Researcher: The target is the pEK499-p136 HEPN domain-containing protein.

Target sequence: MREAGDAGVPFELIIDGDYIATEPFPGLGVNWTFKVYPEQLRERAQEVVRYTARQAIVEISDAMWRYALASDLKRSDESEPAVVLLRALRNAYAHRRDDWAFGKAELPLRWRQLDLVPGMQGLPVSETIFLNEQLLLINDAIYLLDPDSTLTRQVHR

Starting minibinder: MARRLSRRERRRRRREARILERLAKRFVKLLNMNHKMRKIAAKDKKKARKGKKKGGGKKEFAKDILELIKGYGELLSEFVDAYKELIDILEE

Folding the sequences together gives this model.
Amino acid sequence: MREAGDAGVPFELIIDGDYIATEPFPGLGVNWTFKVYPEQLRERAQEVVRYTARQAIVEISDAMWRYALASDLKRSDESEPAVVLLRALRNAYAHRRDDWAFGKAELPLRWRQLDLVPGMQGLPVSETIFLNEQLLLINDAIYLLDPDSTLTRQVHR
Amino acid sequence: MARRLSRRERRRRRREARILERLAKRFVKLLNMNHKMRKIAAKDKKKARKGKKKGGGKKEFAKDILELIKGYGELLSEFVDAYKELIDILEE
Repeated sequence: MREAGDAGVPFELIIDGDYIATEPFPGLGVNWTFKVYPEQLRERAQEVVRYTARQAIVEISDAMWRYALASDLKRSDESEPAVVLLRALRNAYAHRRDDWAFGKAELPLRWRQLDLVPGMQGLPVSETIFLNEQLLLINDAIYLLDPDSTLTRQVHR
Repeated sequence: MARRLSRRERRRRRREARILERLAKRFVKLLNMNHKMRKIAAKDKKKARKGKKKGGGKKEFAKDILELIKGYGELLSEFVDAYKELIDILEE
């Protein structure tokens, strides 16, 4: 990989073809090379981080459901504020509107310093829960699954 | 003078480039995690269709899922840290 820092020198991002594979089109068994220009990434850094948060929230929320089923747990904590919020945020992100869609969630709901009220329906999530709070939300959700996790101890101290 | 970067500005740009490279590498890791999760989801959906949602392999499957959940949390934390460092440089 070339040294990034000189104007006009791109990073070469190597992506395994299997990352983009979907059924019925498996990966090609070859790596894909993309050039990433630092100045373009600088302009888009916030968008990249927001995309990452979207993916993480959706995947974690869906995986928590699978974990509960695999562990023979009927989640007695379905009313936990972090779980309710994570599901609501997941629904907003999964539909790519990035607006709150509470559905049947019982509101109002308080999670840490955030109050979810019905009037927030349809408002952009980015105006009400910031990336740091989304990290706290993920840590709180992991804490419910595994209270001894190193990842979560500092958040709950 | 206007066309040349000072020694201080060159060091700043090299710091920026290292942070941007971290973001790019972590994006590749995100794609790896997404791929792993899609494989796990495909296995789970296949078992659910066949009615095989129990048995001895369930504990290992749940452990794999929990590890991936934690991996997403760590990855996002690393993304946010790199982004904060980038913002700090831009505000200098």

Modeller: All structures and outcomes here are computational predictions, and none is an assay result.

Researcher: What happens with L to T at position 20 and E to K at position 21, in the binder's first helix?

Modeller: Predicted affinity increases greatly, making this the current lead. L20 touches target F11, P38, L41 and R42, while the smaller T20 keeps only L41. Position 21 stays against target F11. The binder shifts, bringing its F27 onto target A45 and V49 and its L31 onto target V48. That hydrophobic seating may explain the gain.

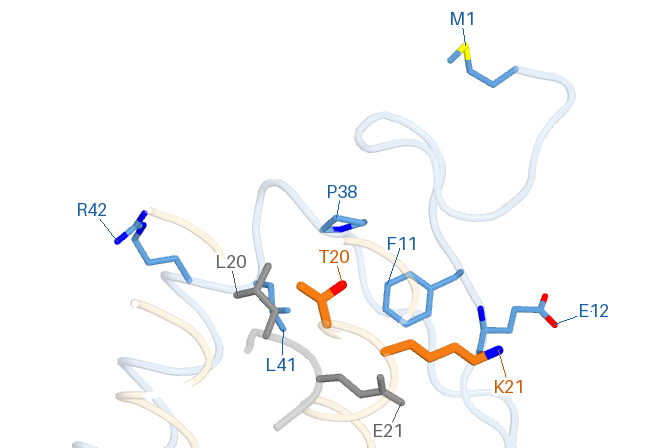
L to T at 20 and E to K at 21 near target F11, P38, L41 and R42, with old side chains gray, new ones orange and target residues blue. The close-ups each come from a single predicted structure, whose polar contacts are dashed; some don't hold up in repeat predictions, and the text doesn't count them.

Researcher: What about A to L at position 41, I to H at 65 and L to F at 76?

Modeller: The variant is much less likely to bind, by the model. Binder L41 reaches target Q55, H65 hydrogen-bonds to the backbone of target A63, and F76 adds target T52 and I138. However, the pose moves and binder R38 loses its hydrogen bond to target Y51. Local gains may come at a cost elsewhere.

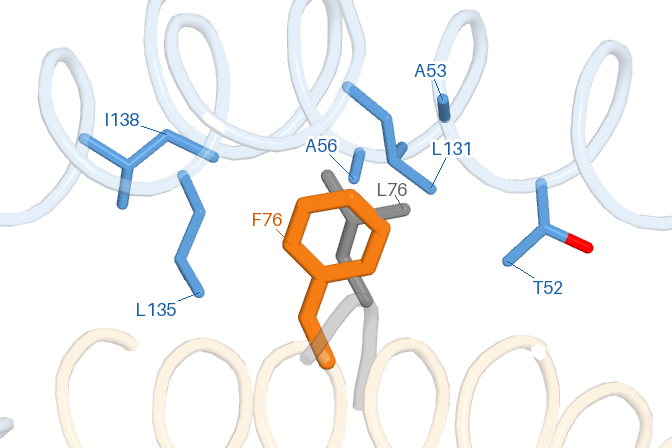
L to F at 76 beside target T52, A53, A56, L131, L135 and I138.

Researcher: And F to Y at position 27, R to A at 38 and Y to N at 83?

Modeller: These are predicted to be severely damaging, leaving no reliable pose. In the current lead, F27 and Y83 both touch target A45 and V49, and R38 bonds to target Y51. Alanine cannot make that bond, though the blame cannot be assigned to one edit.

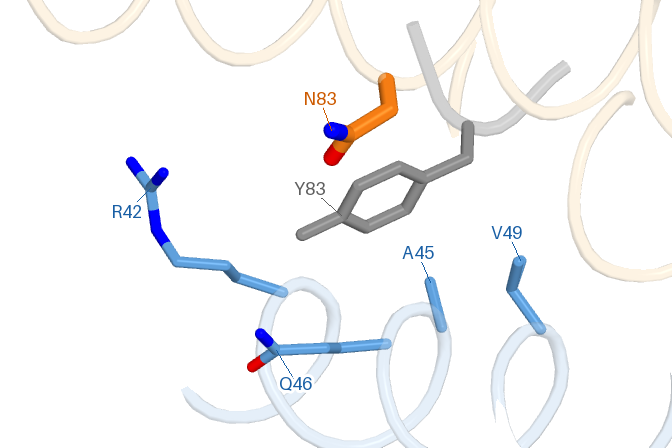
Y to N at 83, overlaid on the earlier pose, near target R42, A45, Q46 and V49.

Researcher: How do R to H at position 38, A to M at 41 and I to V at 87 fare?

Modeller: Predicted affinity decreases sharply, and the binder's placement becomes uncertain. Histidine may be too short to replace arginine at target Y51 and Q55. Methionine adds bulk where alanine grazes target E59, and valine trims a side chain touching target R42.

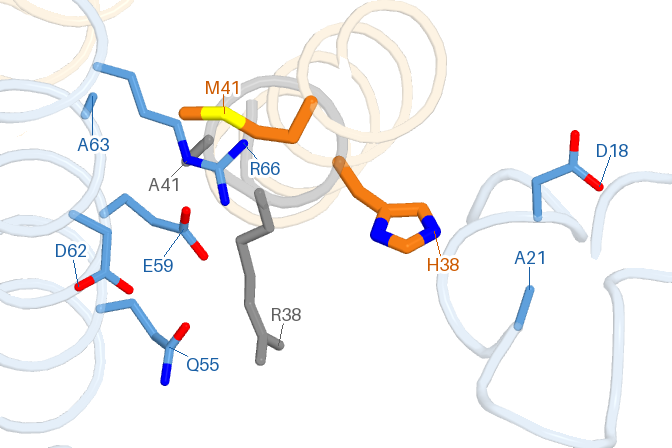
R to H at 38 and A to M at 41 near target Q55, E59, D62 and R66.

Researcher: Consider L to M at position 30 and M to E at 37.

Modeller: The pair is predicted to destabilize the complex greatly, with no trustworthy pose. Neither original residue touches the target consistently, so the contacts don't explain this.

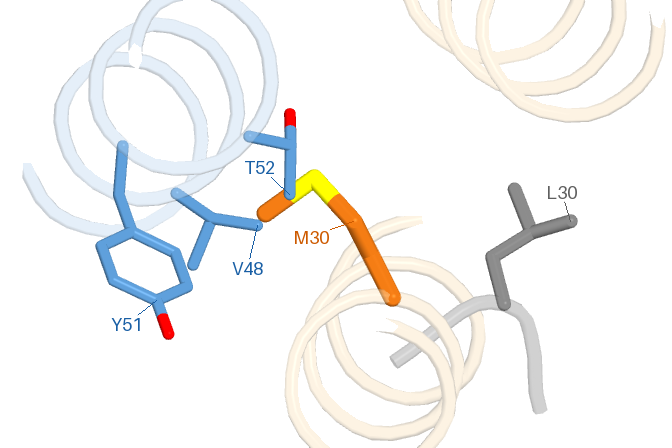
L to M at 30, overlaid on the earlier pose, near target V48, Y51 and T52.

Researcher: What of G to A at position 56, in the loop, with F to L at 79 and Y to N at 83, in the second helix?

Modeller: They are predicted to be tolerated, with essentially no change, so the current lead stays. Position 56 makes no lasting contact. L79 keeps target T52 and trades V48 for V49 and A53. N83 leaves target A45, Q46 and V49 for L131. The shifted binder seems able to manage without these aromatic rings.

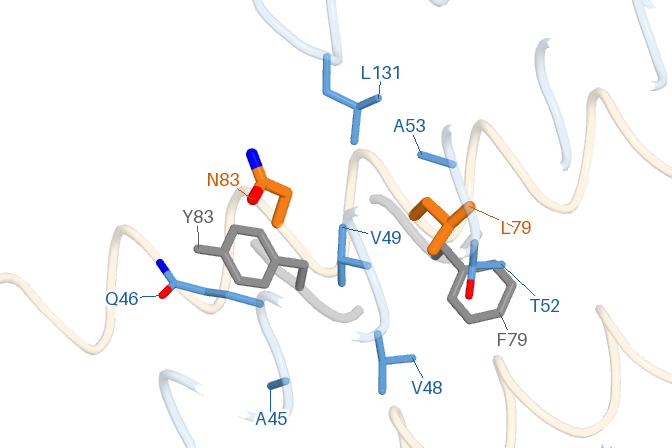
F to L at 79 and Y to N at 83 near target A45, V49, T52 and L131.

Researcher: Suppose we take K to L at position 21, I to F at 65 and F to H at 79.

Modeller: That is predicted to diminish binding greatly. L21 loses target F11, while F65 keeps isoleucine's partners. H79 hydrogen-bonds to target T52 but gives up V48, which binder F27 also loses. A polar ring may suit this hydrophobic patch poorly.

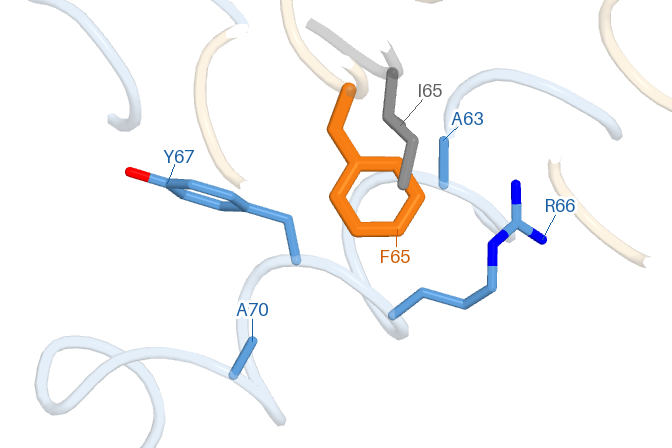
I to F at 65 beside target A63, R66, Y67 and A70.

Researcher: What follows from R to A at position 13, A to L at 17 and H to F at 35?

Modeller: Binding becomes far less likely, by the model, and no dependable pose emerges. Binder R13 and A17 only brush target D6 and G5, and binder H35 has no stable partner, so the cause is unclear.

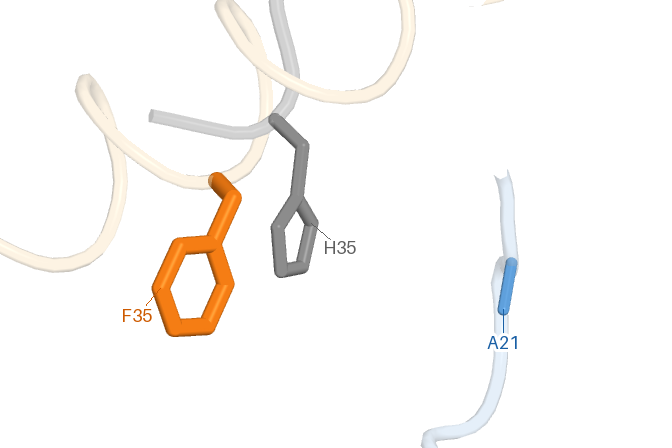
H to F at 35, overlaid on the earlier pose, near target A21.

Researcher: And K to R at position 39 with A to L at 41?

Modeller: Predicted affinity decreases steeply. Position 39 has no regular contact either way. The new leucine reaches target R66, but the binder moves and its F27 leaves target A45 and V49. Every variant enlarging position 41 has done badly, suggesting limited room.

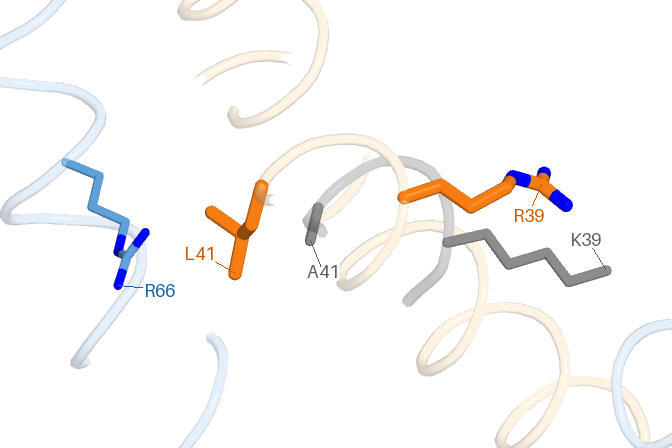
K to R at 39 and A to L at 41 near target R66, with the old binder overlaid on the new pose.

Researcher: How about R to A at position 38 with I to H at 65?

Modeller: The predicted damage is severe, and the pose is unresolved. Alanine again removes the group bonding to target Y51, while histidine puts polarity where isoleucine lies against target A63, R66 and Y67.

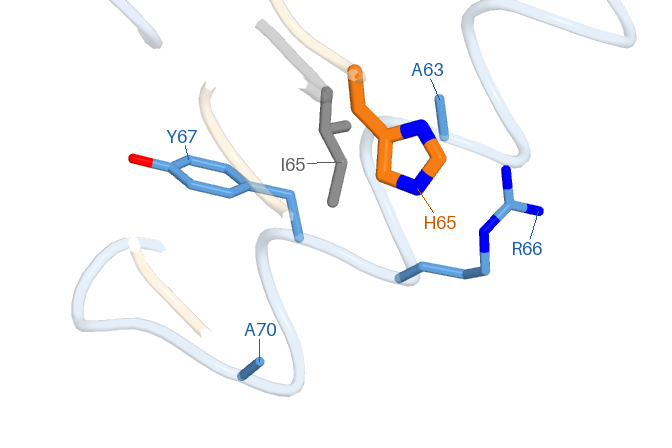
I to H at 65 near target A63, R66, Y67 and A70.

Researcher: What if I to H at position 65 comes with just L to F at 76?

Modeller: This is predicted to diminish binding. F76 adds target I138, but H65 loses target A63 and binder I69 slips off target I60. The drop is smaller than when leucine at binder position 41 accompanies these edits, suggesting that leucine carries its own cost.

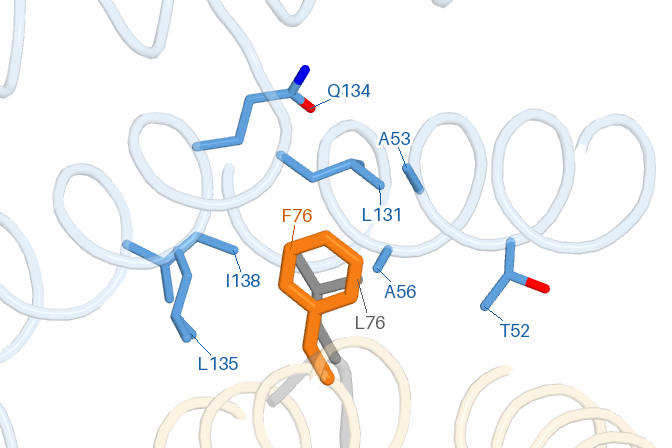
L to F at 76 among target A53, A56, L135 and I138.

Researcher: What do V to K at position 28, L to M at 30 and Y to L at 72 do?

Modeller: They are predicted to stabilize the complex, and all enter the current lead. K28 keeps target L13 but releases I15 and F34. L72 keeps target I60 while losing tyrosine's hydrogen bond to target Q55. M30 now meets target A45 and V48, and binder L23 and F27 reach target L41. Better hydrophobic fit along the first helix may outweigh the losses. Methionine at 30 also appears in a poor variant, so its partner edits seem to matter.

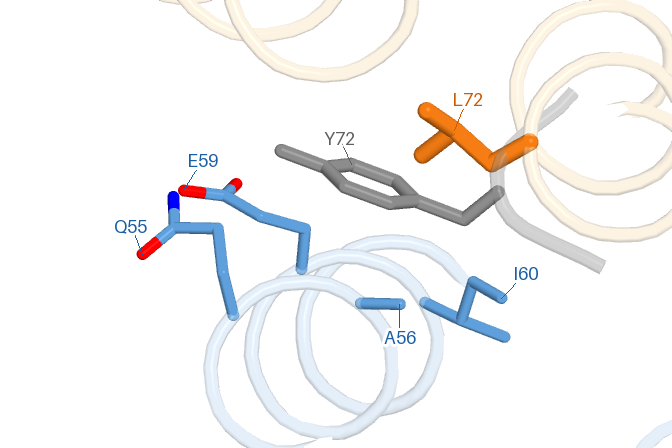
Y to L at 72 beside target Q55, A56, E59 and I60.

Researcher: And R to Q at position 13, K to S at 45 and L to Q at 90?

Modeller: The complex is predicted to be strongly destabilized, with no credible pose. R13 has no steady partner, but K45 forms a salt bridge with target E59 and L90 rests against target R42. Losing that charge and that nonpolar side chain could each contribute.

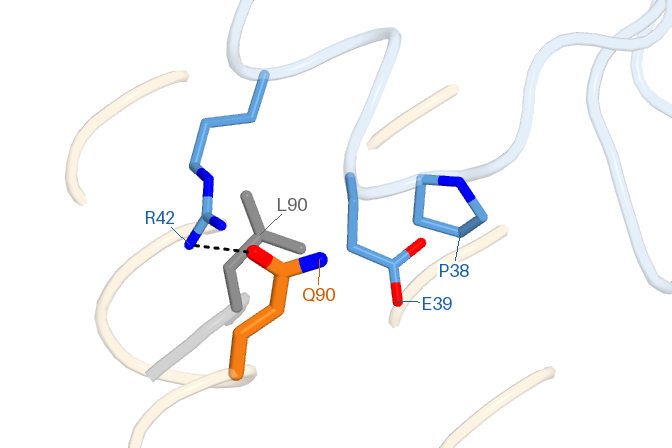
L to Q at 90 near target P38, E39 and R42.

Researcher: What about A to M at position 24, F to R at 27 and E to D at 91?

Modeller: Predicted affinity is about unchanged, and the current lead stands. M24 retains target F11, and D91 preserves the salt bridge to target R42. Position 27 leaves a broad patch including target L41, A45 and V48 to hydrogen-bond with target T52. The binder resettles, with its L23 on target V49, which may compensate.

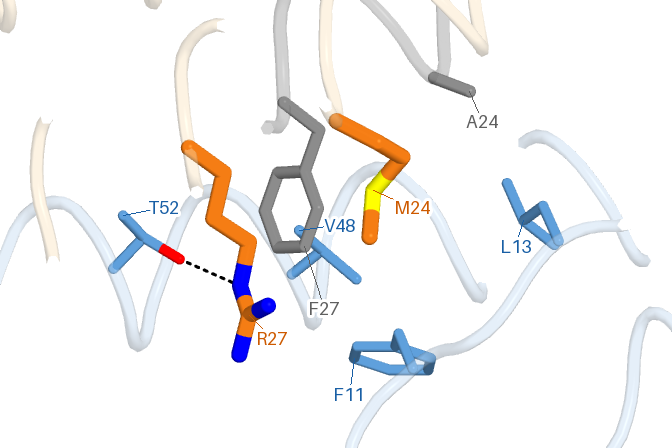
A to M at 24 and F to R at 27 near target F11, L13, V48 and T52, with the old binder overlaid on the new pose.

Researcher: Consider R to F at position 13 and L to E at 31.

Modeller: These are predicted to be highly damaging. Position 13 still finds no lasting partner. E31 loses leucine's contact with target V48, and binder M30 leaves target A45. A charge probably sits badly on this nonpolar surface.

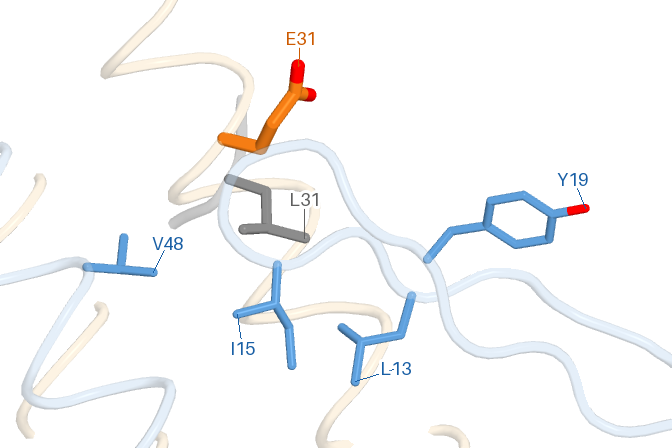
L to E at 31 near target L13, I15, Y19 and V48.

Researcher: How do L to F at position 68, L to F at 76 and F to L at 79 fare?

Modeller: They are predicted to boost binding, giving a new current lead. F68 firms up a marginal contact with target A63. F76 keeps target A56 and L135 and adds T52, A53, L131 and I138. L79 lets go of target V48 but holds V49 and T52. Shrinking 79 may make room for the ring at 76, whose earlier setbacks both include F79 and H65, but no variant isolates this.

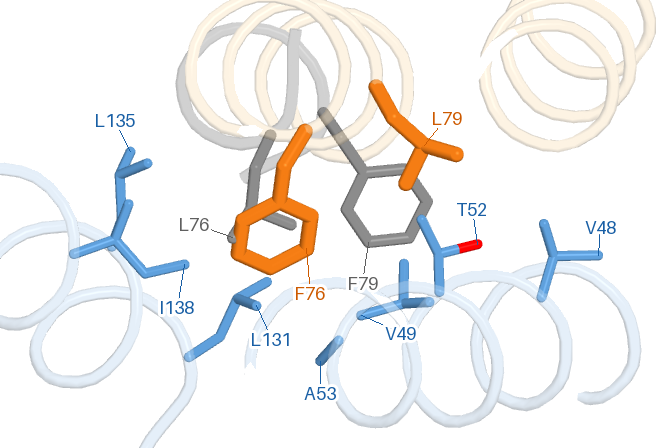
L to F at 76 and F to L at 79 among target V49, T52, A53, L131, L135 and I138.

Researcher: And F to L at position 27, I to V at 65 and E to I at 91?

Modeller: Predicted affinity decreases. L27 loses target L41 and V48, V65 loses target R66, and I91 cannot form the salt bridge to target R42. Reduced coverage and the missing charge may both matter.

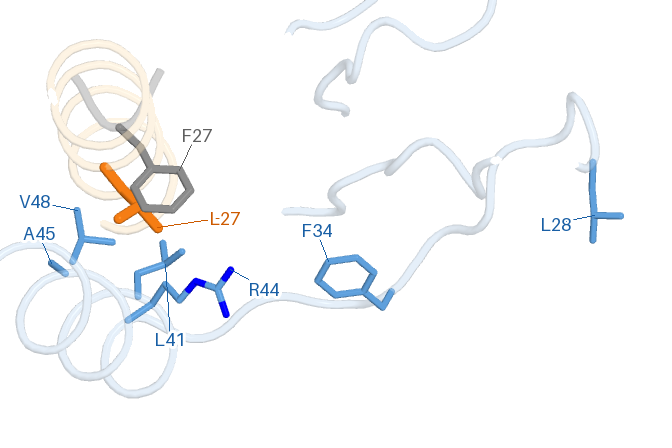
F to L at 27 near target L41, R44, A45 and V48.

Researcher: Which design is best overall?

Modeller: The current lead, with T20, K21, K28, M30, F68, L72, F76 and L79. Its modelled interface is confident, and it is far more likely to bind than the start, by the model.

Final sequence: MARRLSRRERRRRRREARITKRLAKRFKKMLNMNHKMRKIAAKDKKKARKGKKKGGGKKEFAKDILEFIKGLGELFSELVDAYKELIDILEE

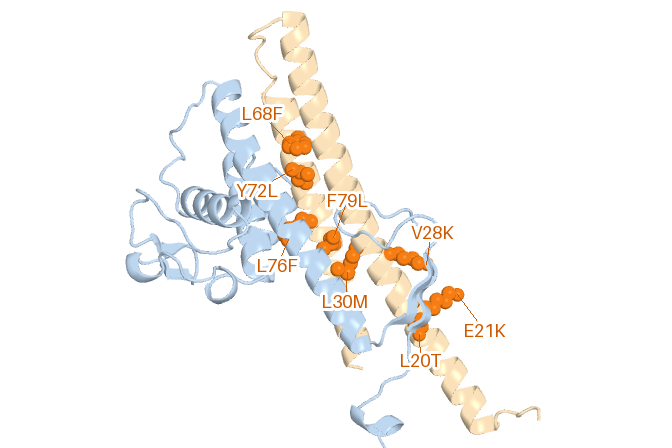
The final complex, with the target pale blue, the binder pale orange and changed side chains as orange spheres.

Researcher: What does this target want from a binder?

Modeller: The predictions favor hydrophobic coverage from both binder helices. In the first, F27 and M30 cover target A45 and V48, with nonpolar L31 nearby, although a variant with arginine at 27 is tolerated. In the second, I65 and I69 meet target A63, while F76, accompanied by L79, spans target T52, A56, L135 and I138. Around these, the predictions favor keeping binder R38 for hydrogen bonding, K45 opposite target E59, and L90 and an acidic residue at 91 beside target R42.

They disfavor bulk at binder position 41, replacing I65 or R38, a charge at 31 and histidine at 79. Most of this comes from combined edits, so each preference is an inference that may depend on neighboring residues.